User: The target is a HEPN domain-containing protein from unclassified Methanosarcinaceae: MTIQFKPAHFLYISRFLVQTVKKEGSMSESFYKTAISRAYYAAFLESRIYAEKRMNFIGSKTGIDHKQLAACYQKSKNSSVRSVGHKLSKLKKWRSFSDYEIAASVQPTEKTAKEAIYYAQQIFLILDN

My starting nanobody, numbered sequentially along the chain: QVQLVEYGGGSVQAGGYLRLSCVASGSLSSLKIVGWYRQAPGKERELVASILSTGLALYADSVKGRFTISRDNAKNTVYLQMNSLKPEDTAVYYCAATRGFSLEPDYWGQGTQVTVSS

Predicted starting complex, target first:
Amino acid sequence: MTIQFKPAHFLYISRFLVQTVKKEGSMSESFYKTAISRAYYAAFLESRIYAEKRMNFIGSKTGIDHKQLAACYQKSKNSSVRSVGHKLSKLKKWRSFSDYEIAASVQPTEKTAKEAIYYAQQIFLILDN
Amino acid sequence: QVQLVEYGGGSVQAGGYLRLSCVASGSLSSLKIVGWYRQAPGKERELVASILSTGLALYADSVKGRFTISRDNAKNTVYLQMNSLKPEDTAVYYCAATRGFSLEPDYWGQGTQVTVSS
Repeated sequence: MTIQFKPAHFLYISRFLVQTVKKEGSMSESFYKTAISRAYYAAFLESRIYAEKRMNFIGSKTGIDHKQLAACYQKSKNSSVRSVGHKLSKLKKWRSFSDYEIAASVQPTEKTAKEAIYYAQQIFLILDN
Repeated sequence: QVQLVEYGGGSVQAGGYLRLSCVASGSLSSLKIVGWYRQAPGKERELVASILSTGLALYADSVKGRFTISRDNAKNTVYLQMNSLKPEDTAVYYCAATRGFSLEPDYWGQGTQVTVSS
């Protein structure tokens, strides 16, 4: 049996990392940064699939897709769908911050990872309708 | 609402095995994630295994290789097969579920005691 990858698998893994991390362990920052990254990619992929199917979005495989995808949603006349664009932009900023903040005194927090999971889940809920 | 009931707890010697069942009163297919948690006296409750509606399972390091979670939607049941049991596995085991991906489960069972004697 072949298990097909789905964007939801990244969100599931993101949730699991936050649930099982040893907060005082040496790996906790890596767990939170990974959770932020997986929540972002889950939401991005889910949003691109929906936009391609329902909003005439023509994606490319370049990094420009992230900006174009958010802009596509922000043009929607439906306020819930428009909010996906804002949430994607926020998730991308959180992922970018966690990728570049290596200094021990400035680190992605447990709070940021939990917010990323919440935003990604909200995107999934909005687009499941 | 969904009700979850755990079965299969009991006492066993170290090295033994038990199989826990979590039976859902509603359709299991509406529950995105089901997990088994445990709580030993004086300790915080911890996730030991979870299973996604697609069948993807994840395990805490402390039980990896010894415990197996599985899902039978036709029987509205999630199982936890616990092999090579150790005294440190002694705890109350809880089944819990979410409809989505929230960090806090939406539904909790009442728990079933597992006791592993040396």

Where does it sit?

Reply: On a mostly helical face, with target Tyr12, Arg15, Phe16 and Gln19 in one stretch and Lys114, Ile117 and Gln121 in another. All structures and effects here come from computational prediction, not measurement. Each variant is compared with the template, the best design so far.

User: Take Leu103 to Glu in CDR3. The leucine packs against target Arg15, Val18, Lys114 and Ile117, and its backbone hydrogen-bonds to Gln19. Does this variant at least match the template?

Reply: No, it is predicted to fall far short, with no reliable pose. Despite the positive residues nearby, a carboxylate probably suits Val18 and Ile117 poorly.

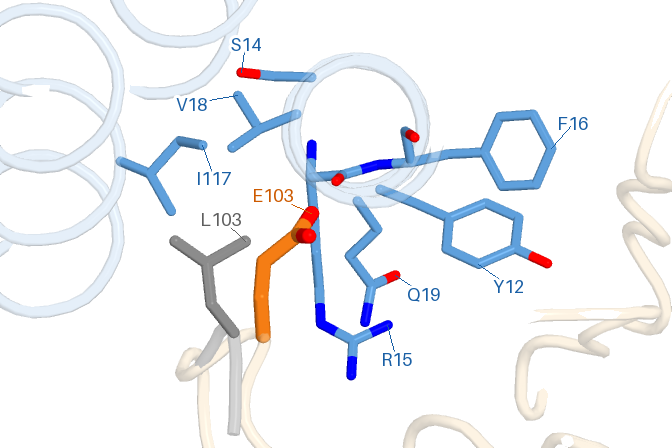
Leu103 to Glu overlaid on the template's pose near target Arg15, Val18 and Ile117, with the old side chain gray, the new orange and target residues blue. These views use one predicted model apiece and draw its polar contacts as dashes; the description keeps to bonds found in a majority of the models.

User: In CDR2, Leu52 rests against target Tyr12. Is Leu52 to His worse at binding?

Reply: No, it is predicted to be better, and becomes the template. Histidine keeps the Tyr12 contact, while binder Thr54 gains packing against target Lys6 and His9. A compact polar ring may help the loop settle.

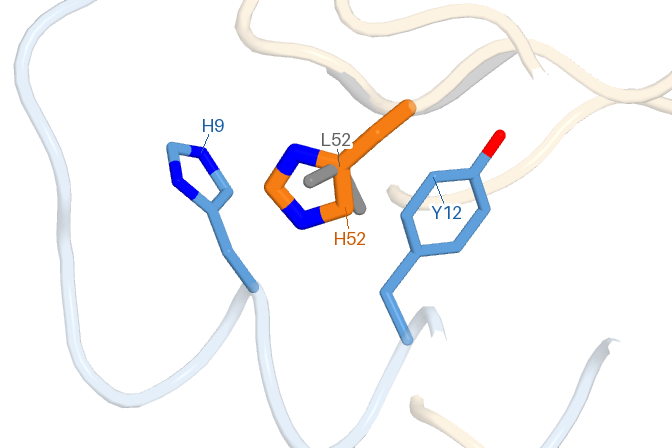
Leu52 to His, with target His9 and Tyr12.

User: Thr98 in CDR3 only grazes target Arg15. Where does Thr98 to Ile stand?

Reply: Far behind the template in the model. Isoleucine packs against Arg15, but binder Ile33 loses that contact. Binder Phe101 trades target Ala8 and Leu11 for Leu125, and Leu103 gains Ile117. The added bulk seems to displace useful neighbours.

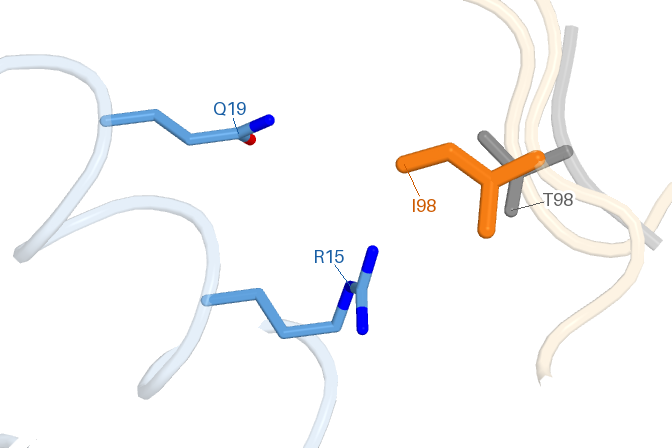
Thr98 to Ile, with target Arg15 and Gln19.

User: Pro105 in CDR3 has no consistent target contact. Does Pro105 to Ile diminish binding?

Reply: Yes, predicted binding is greatly diminished, and the pose becomes uncertain. Contacts don't explain this; proline's rigidity may shape the loop.

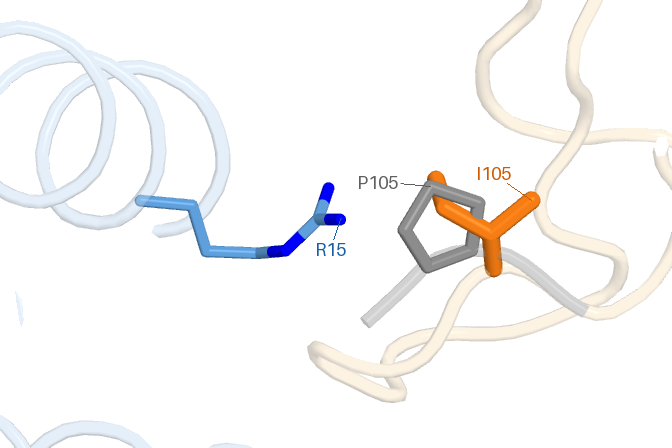
Pro105 to Ile, with target Arg15.

User: Binder Leu103 lies against target Arg15, Val18 and Lys114. Would ordering Leu103 to Lys give me a better binder?

Reply: No, expect a much worse one, without a dependable pose. Arg15 and Lys114 may repel lysine, but since both charges fare badly, the likelier need is a nonpolar side chain.

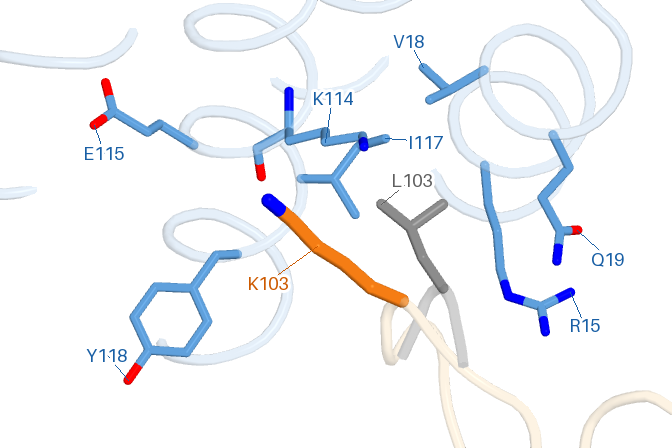
Leu103 to Lys overlaid on the template's pose, near target Arg15, Val18 and Lys114.

User: Ser50 in CDR2 hydrogen-bonds to target Tyr12 through backbone and side chain, and touches Phe16. Would Ser50 to Ile loosen the grip?

Reply: Yes, the modelled grip loosens sharply, and no clear pose emerges. Isoleucine removes the hydroxyl and probably crowds Tyr12.

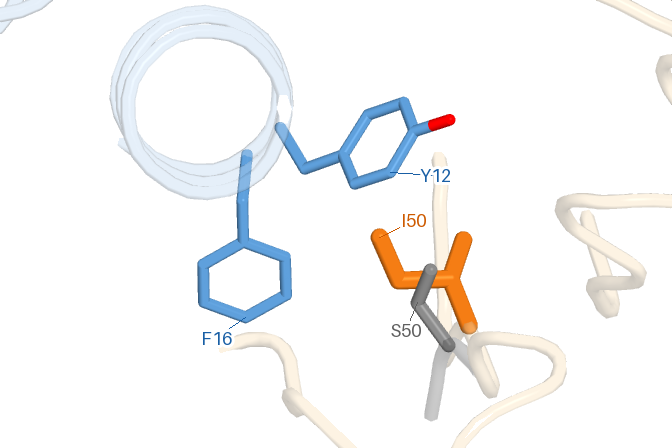
Ser50 to Ile, with target Tyr12 and Phe16.

User: Ile33 in CDR1 packs against target Tyr12 and Arg15. Does Ile33 to Thr keep up with the template?

Reply: No, it is predicted to fall well short, and the model cannot place it reliably. Smaller, polar threonine probably covers the tyrosine ring and arginine stem less well.

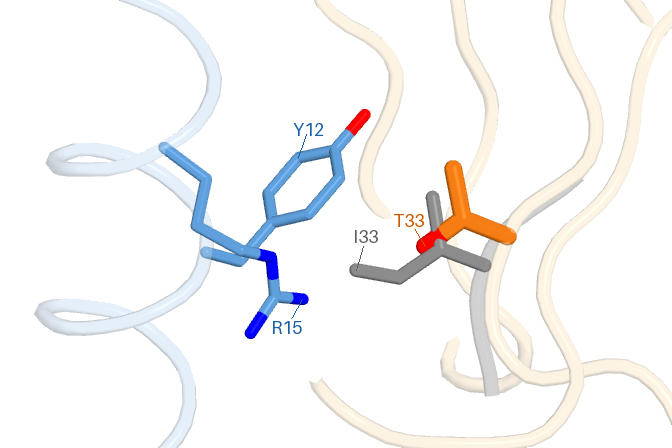
Ile33 to Thr, with target Tyr12 and Arg15.

User: The backbone of CDR2's Ile51 hydrogen-bonds to target Tyr12. Is Ile51 to Arg worse?

Reply: Yes, far worse by prediction. That bond survives, though binder Phe101 loses its backbone bond to target Gln121. This hardly explains so large a drop; the isoleucine may support the nanobody's own fold.

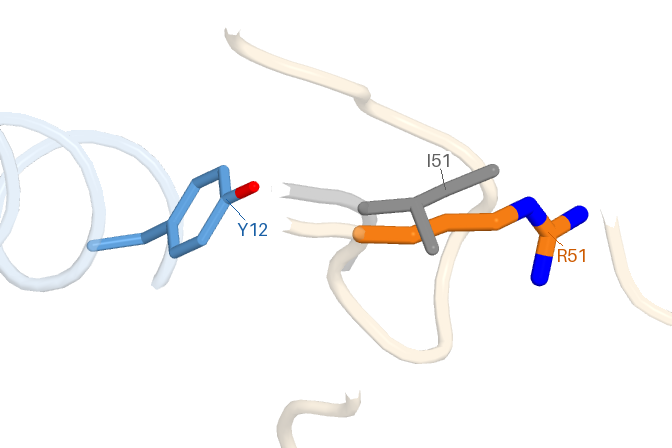
Ile51 to Arg, with target Tyr12.

User: Where does Ile51 to Ser stand, at that same backbone contact?

Reply: Far behind in the predictions, with no settled pose. Long and short polar replacements both do badly, suggesting that hydrophobic packing here holds CDR2 in shape.

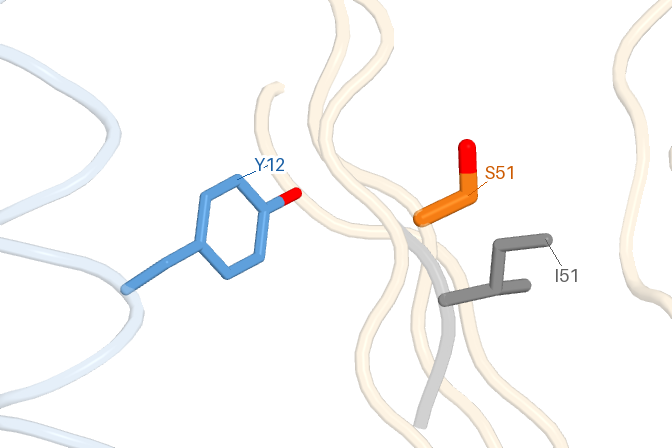
Ile51 to Ser, with target Tyr12.

User: Leu56 in CDR2 packs against target His9 and Tyr12, with a backbone bond to Tyr12. Does Leu56 to Phe diminish binding?

Reply: Yes, computed binding drops steeply. Phenylalanine keeps the Tyr12 contacts but swaps His9 for Ile13, while binder Leu103 gains target Ile117. Leucine's shape may fit better beside His9.

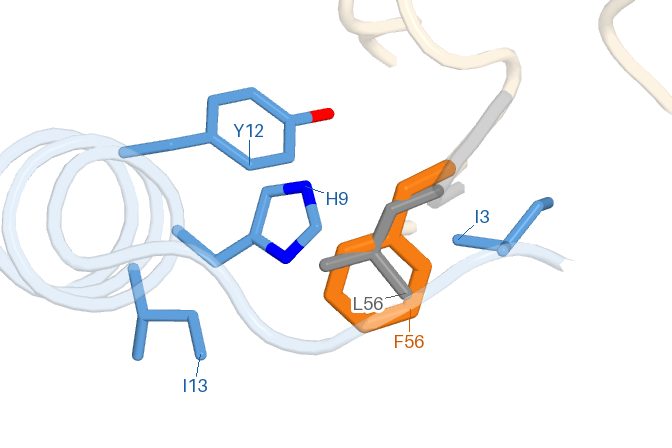
Leu56 to Phe, with target His9, Tyr12 and Ile13.

User: Leu58 in CDR2 nestles against target Tyr12, Ile13 and Phe16. Would Leu58 to Tyr be a better binder?

Reply: No, a far worse one is predicted, with its placement in doubt. A rigid ring with a hydroxyl is probably too bulky or polar for this greasy patch.

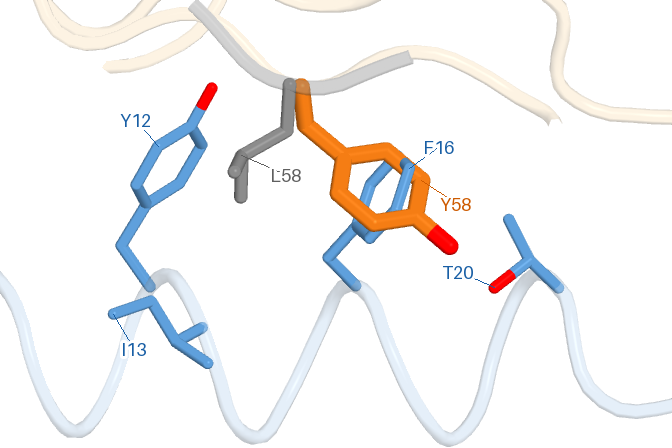
Leu58 to Tyr overlaid on the template's pose, near target Tyr12, Ile13 and Phe16.

User: Binder His52 leans on target Tyr12. Would His52 to Phe lose grip?

Reply: Yes, a great deal in the model. Phenylalanine still touches Tyr12, and binder Phe101 gains target Phe124, but binder Ser50 loses both hydrogen bonds to Tyr12 and framework Tyr37 loses its bond to target Gln19. Histidine's advantage seems to lie in size or polarity rather than aromaticity alone.

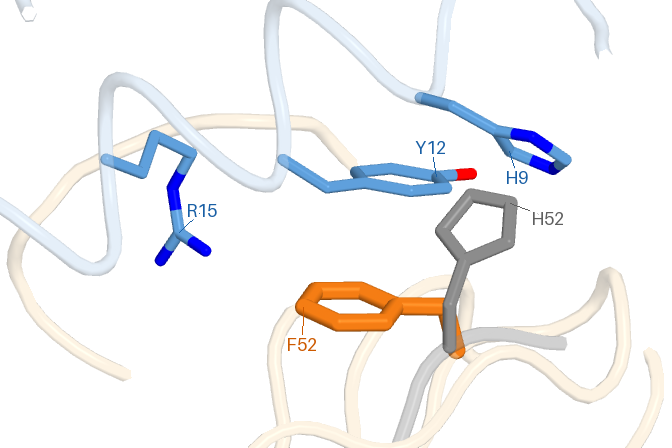
His52 to Phe, with target His9, Tyr12 and Arg15.

User: Gly100 in CDR3 just brushes target Gln121. Is Gly100 to Ala at least as good as the template?

Reply: No, it is predicted to be much weaker, with no trustworthy pose. So faint a contact explains little; the loop may need a backbone turn that glycine allows.

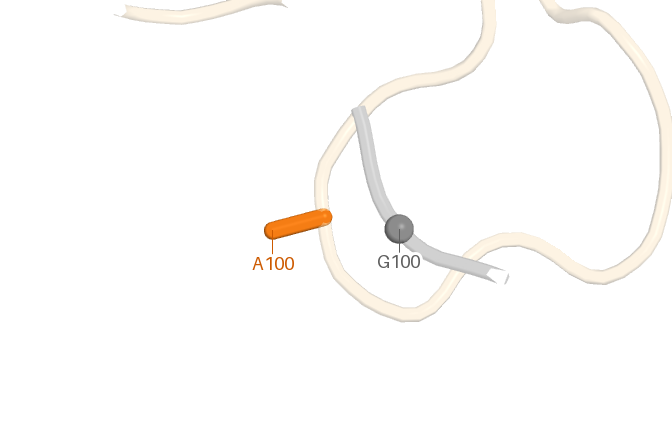
Gly100 to Ala overlaid on the template's pose, with no target residue close enough to draw.

User: Phe101 in CDR3 packs against target Ala8, Leu11, Tyr12 and Gln121, with backbone bonds to Arg15 and Gln121. Is Phe101 to Tyr worse?

Reply: No, it is predicted to bind better, and becomes the template, keeping His52. Tyrosine retains packing on Leu11 and Tyr12 and the Gln121 bond but sheds the rest, while binder Leu103 gains target Ile117. The ring may sit more comfortably, though the contacts don't clearly explain the gain.

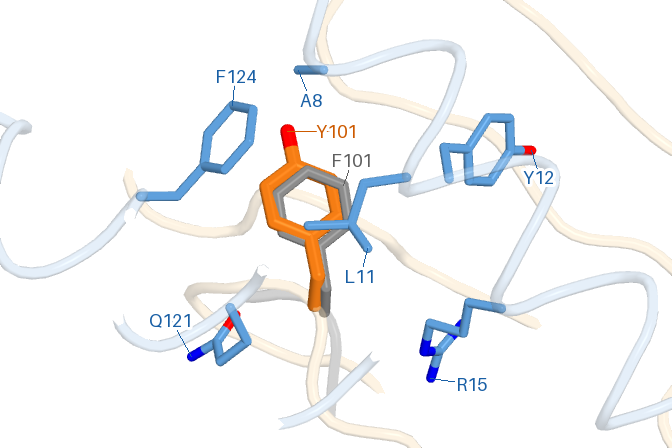
Phe101 to Tyr, with target Ala8, Leu11, Tyr12 and Gln121.

User: With binder Tyr101 against target Leu11 and Tyr12, where does Tyr101 to Trp stand?

Reply: Behind the template, by prediction. Tryptophan adds contacts with Ala8, Arg15 and Gln121, and binder Ser50 gains target Phe16. However, binder Tyr37 loses its Gln19 bond and His52 loses packing against target His9. The larger ring may shift the whole nanobody.

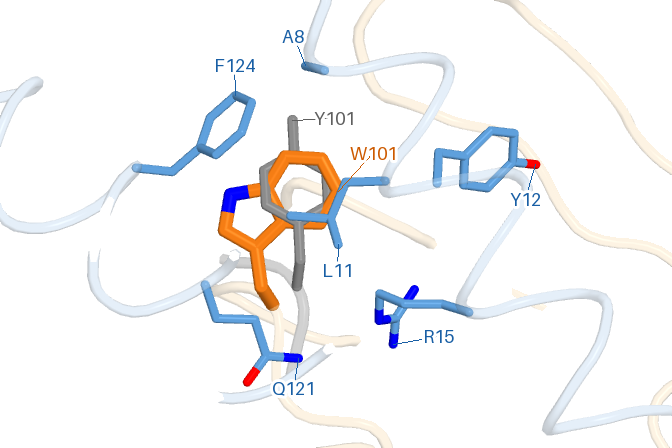
Tyr101 to Trp, with target Leu11, Tyr12, Arg15 and Gln121.

User: Binder Leu58 still touches target Tyr12, Ile13 and Phe16. Does Leu58 to Met diminish binding?

Reply: No, predicted binding is about the same, so the template keeps leucine. Methionine reaches the same residues, probably because it is nonpolar and flexible enough to fit where tyrosine does not.

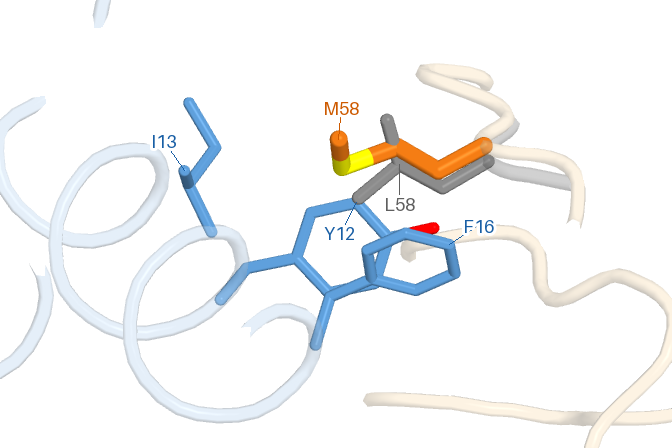
Leu58 to Met, with target Tyr12, Ile13 and Phe16.

User: Which design is best overall?

Reply: The one with the mutations Leu52 to His and Phe101 to Tyr, confidently posed and predicted to bind far better than the start: QVQLVEYGGGSVQAGGYLRLSCVASGSLSSLKIVGWYRQAPGKERELVASIHSTGLALYADSVKGRFTISRDNAKNTVYLQMNSLKPEDTAVYYCAATRGYSLEPDYWGQGTQVTVSS

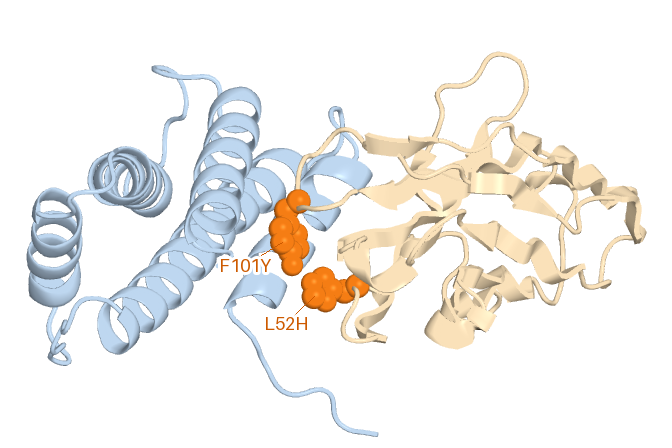
The final complex, with the target pale blue, the binder pale orange and the changed side chains as orange spheres.

User: What does this target want from a binder?

Reply: The predictions favor surrounding target Tyr12 with nonpolar Ile33 and Leu56, a small hydroxyl at Ser50, histidine at 52 and tyrosine at 101. They favor leucine or methionine at binder 58 against target Ile13 and Phe16, and leucine at 103 against Val18 and Ile117. Framework Tyr37 and Leu47, both left unmutated, meet target Gln19.

They also favor keeping binder Ile51, Gly100 and Pro105, which probably shape the loops. The things to avoid are charge at 103, polar replacements at 33 and 51, added bulk at 50 and 98, the larger rings tried at 52, 56 and 58, and tryptophan at 101. In these models, extra contacts at one position often come at the cost of contacts elsewhere.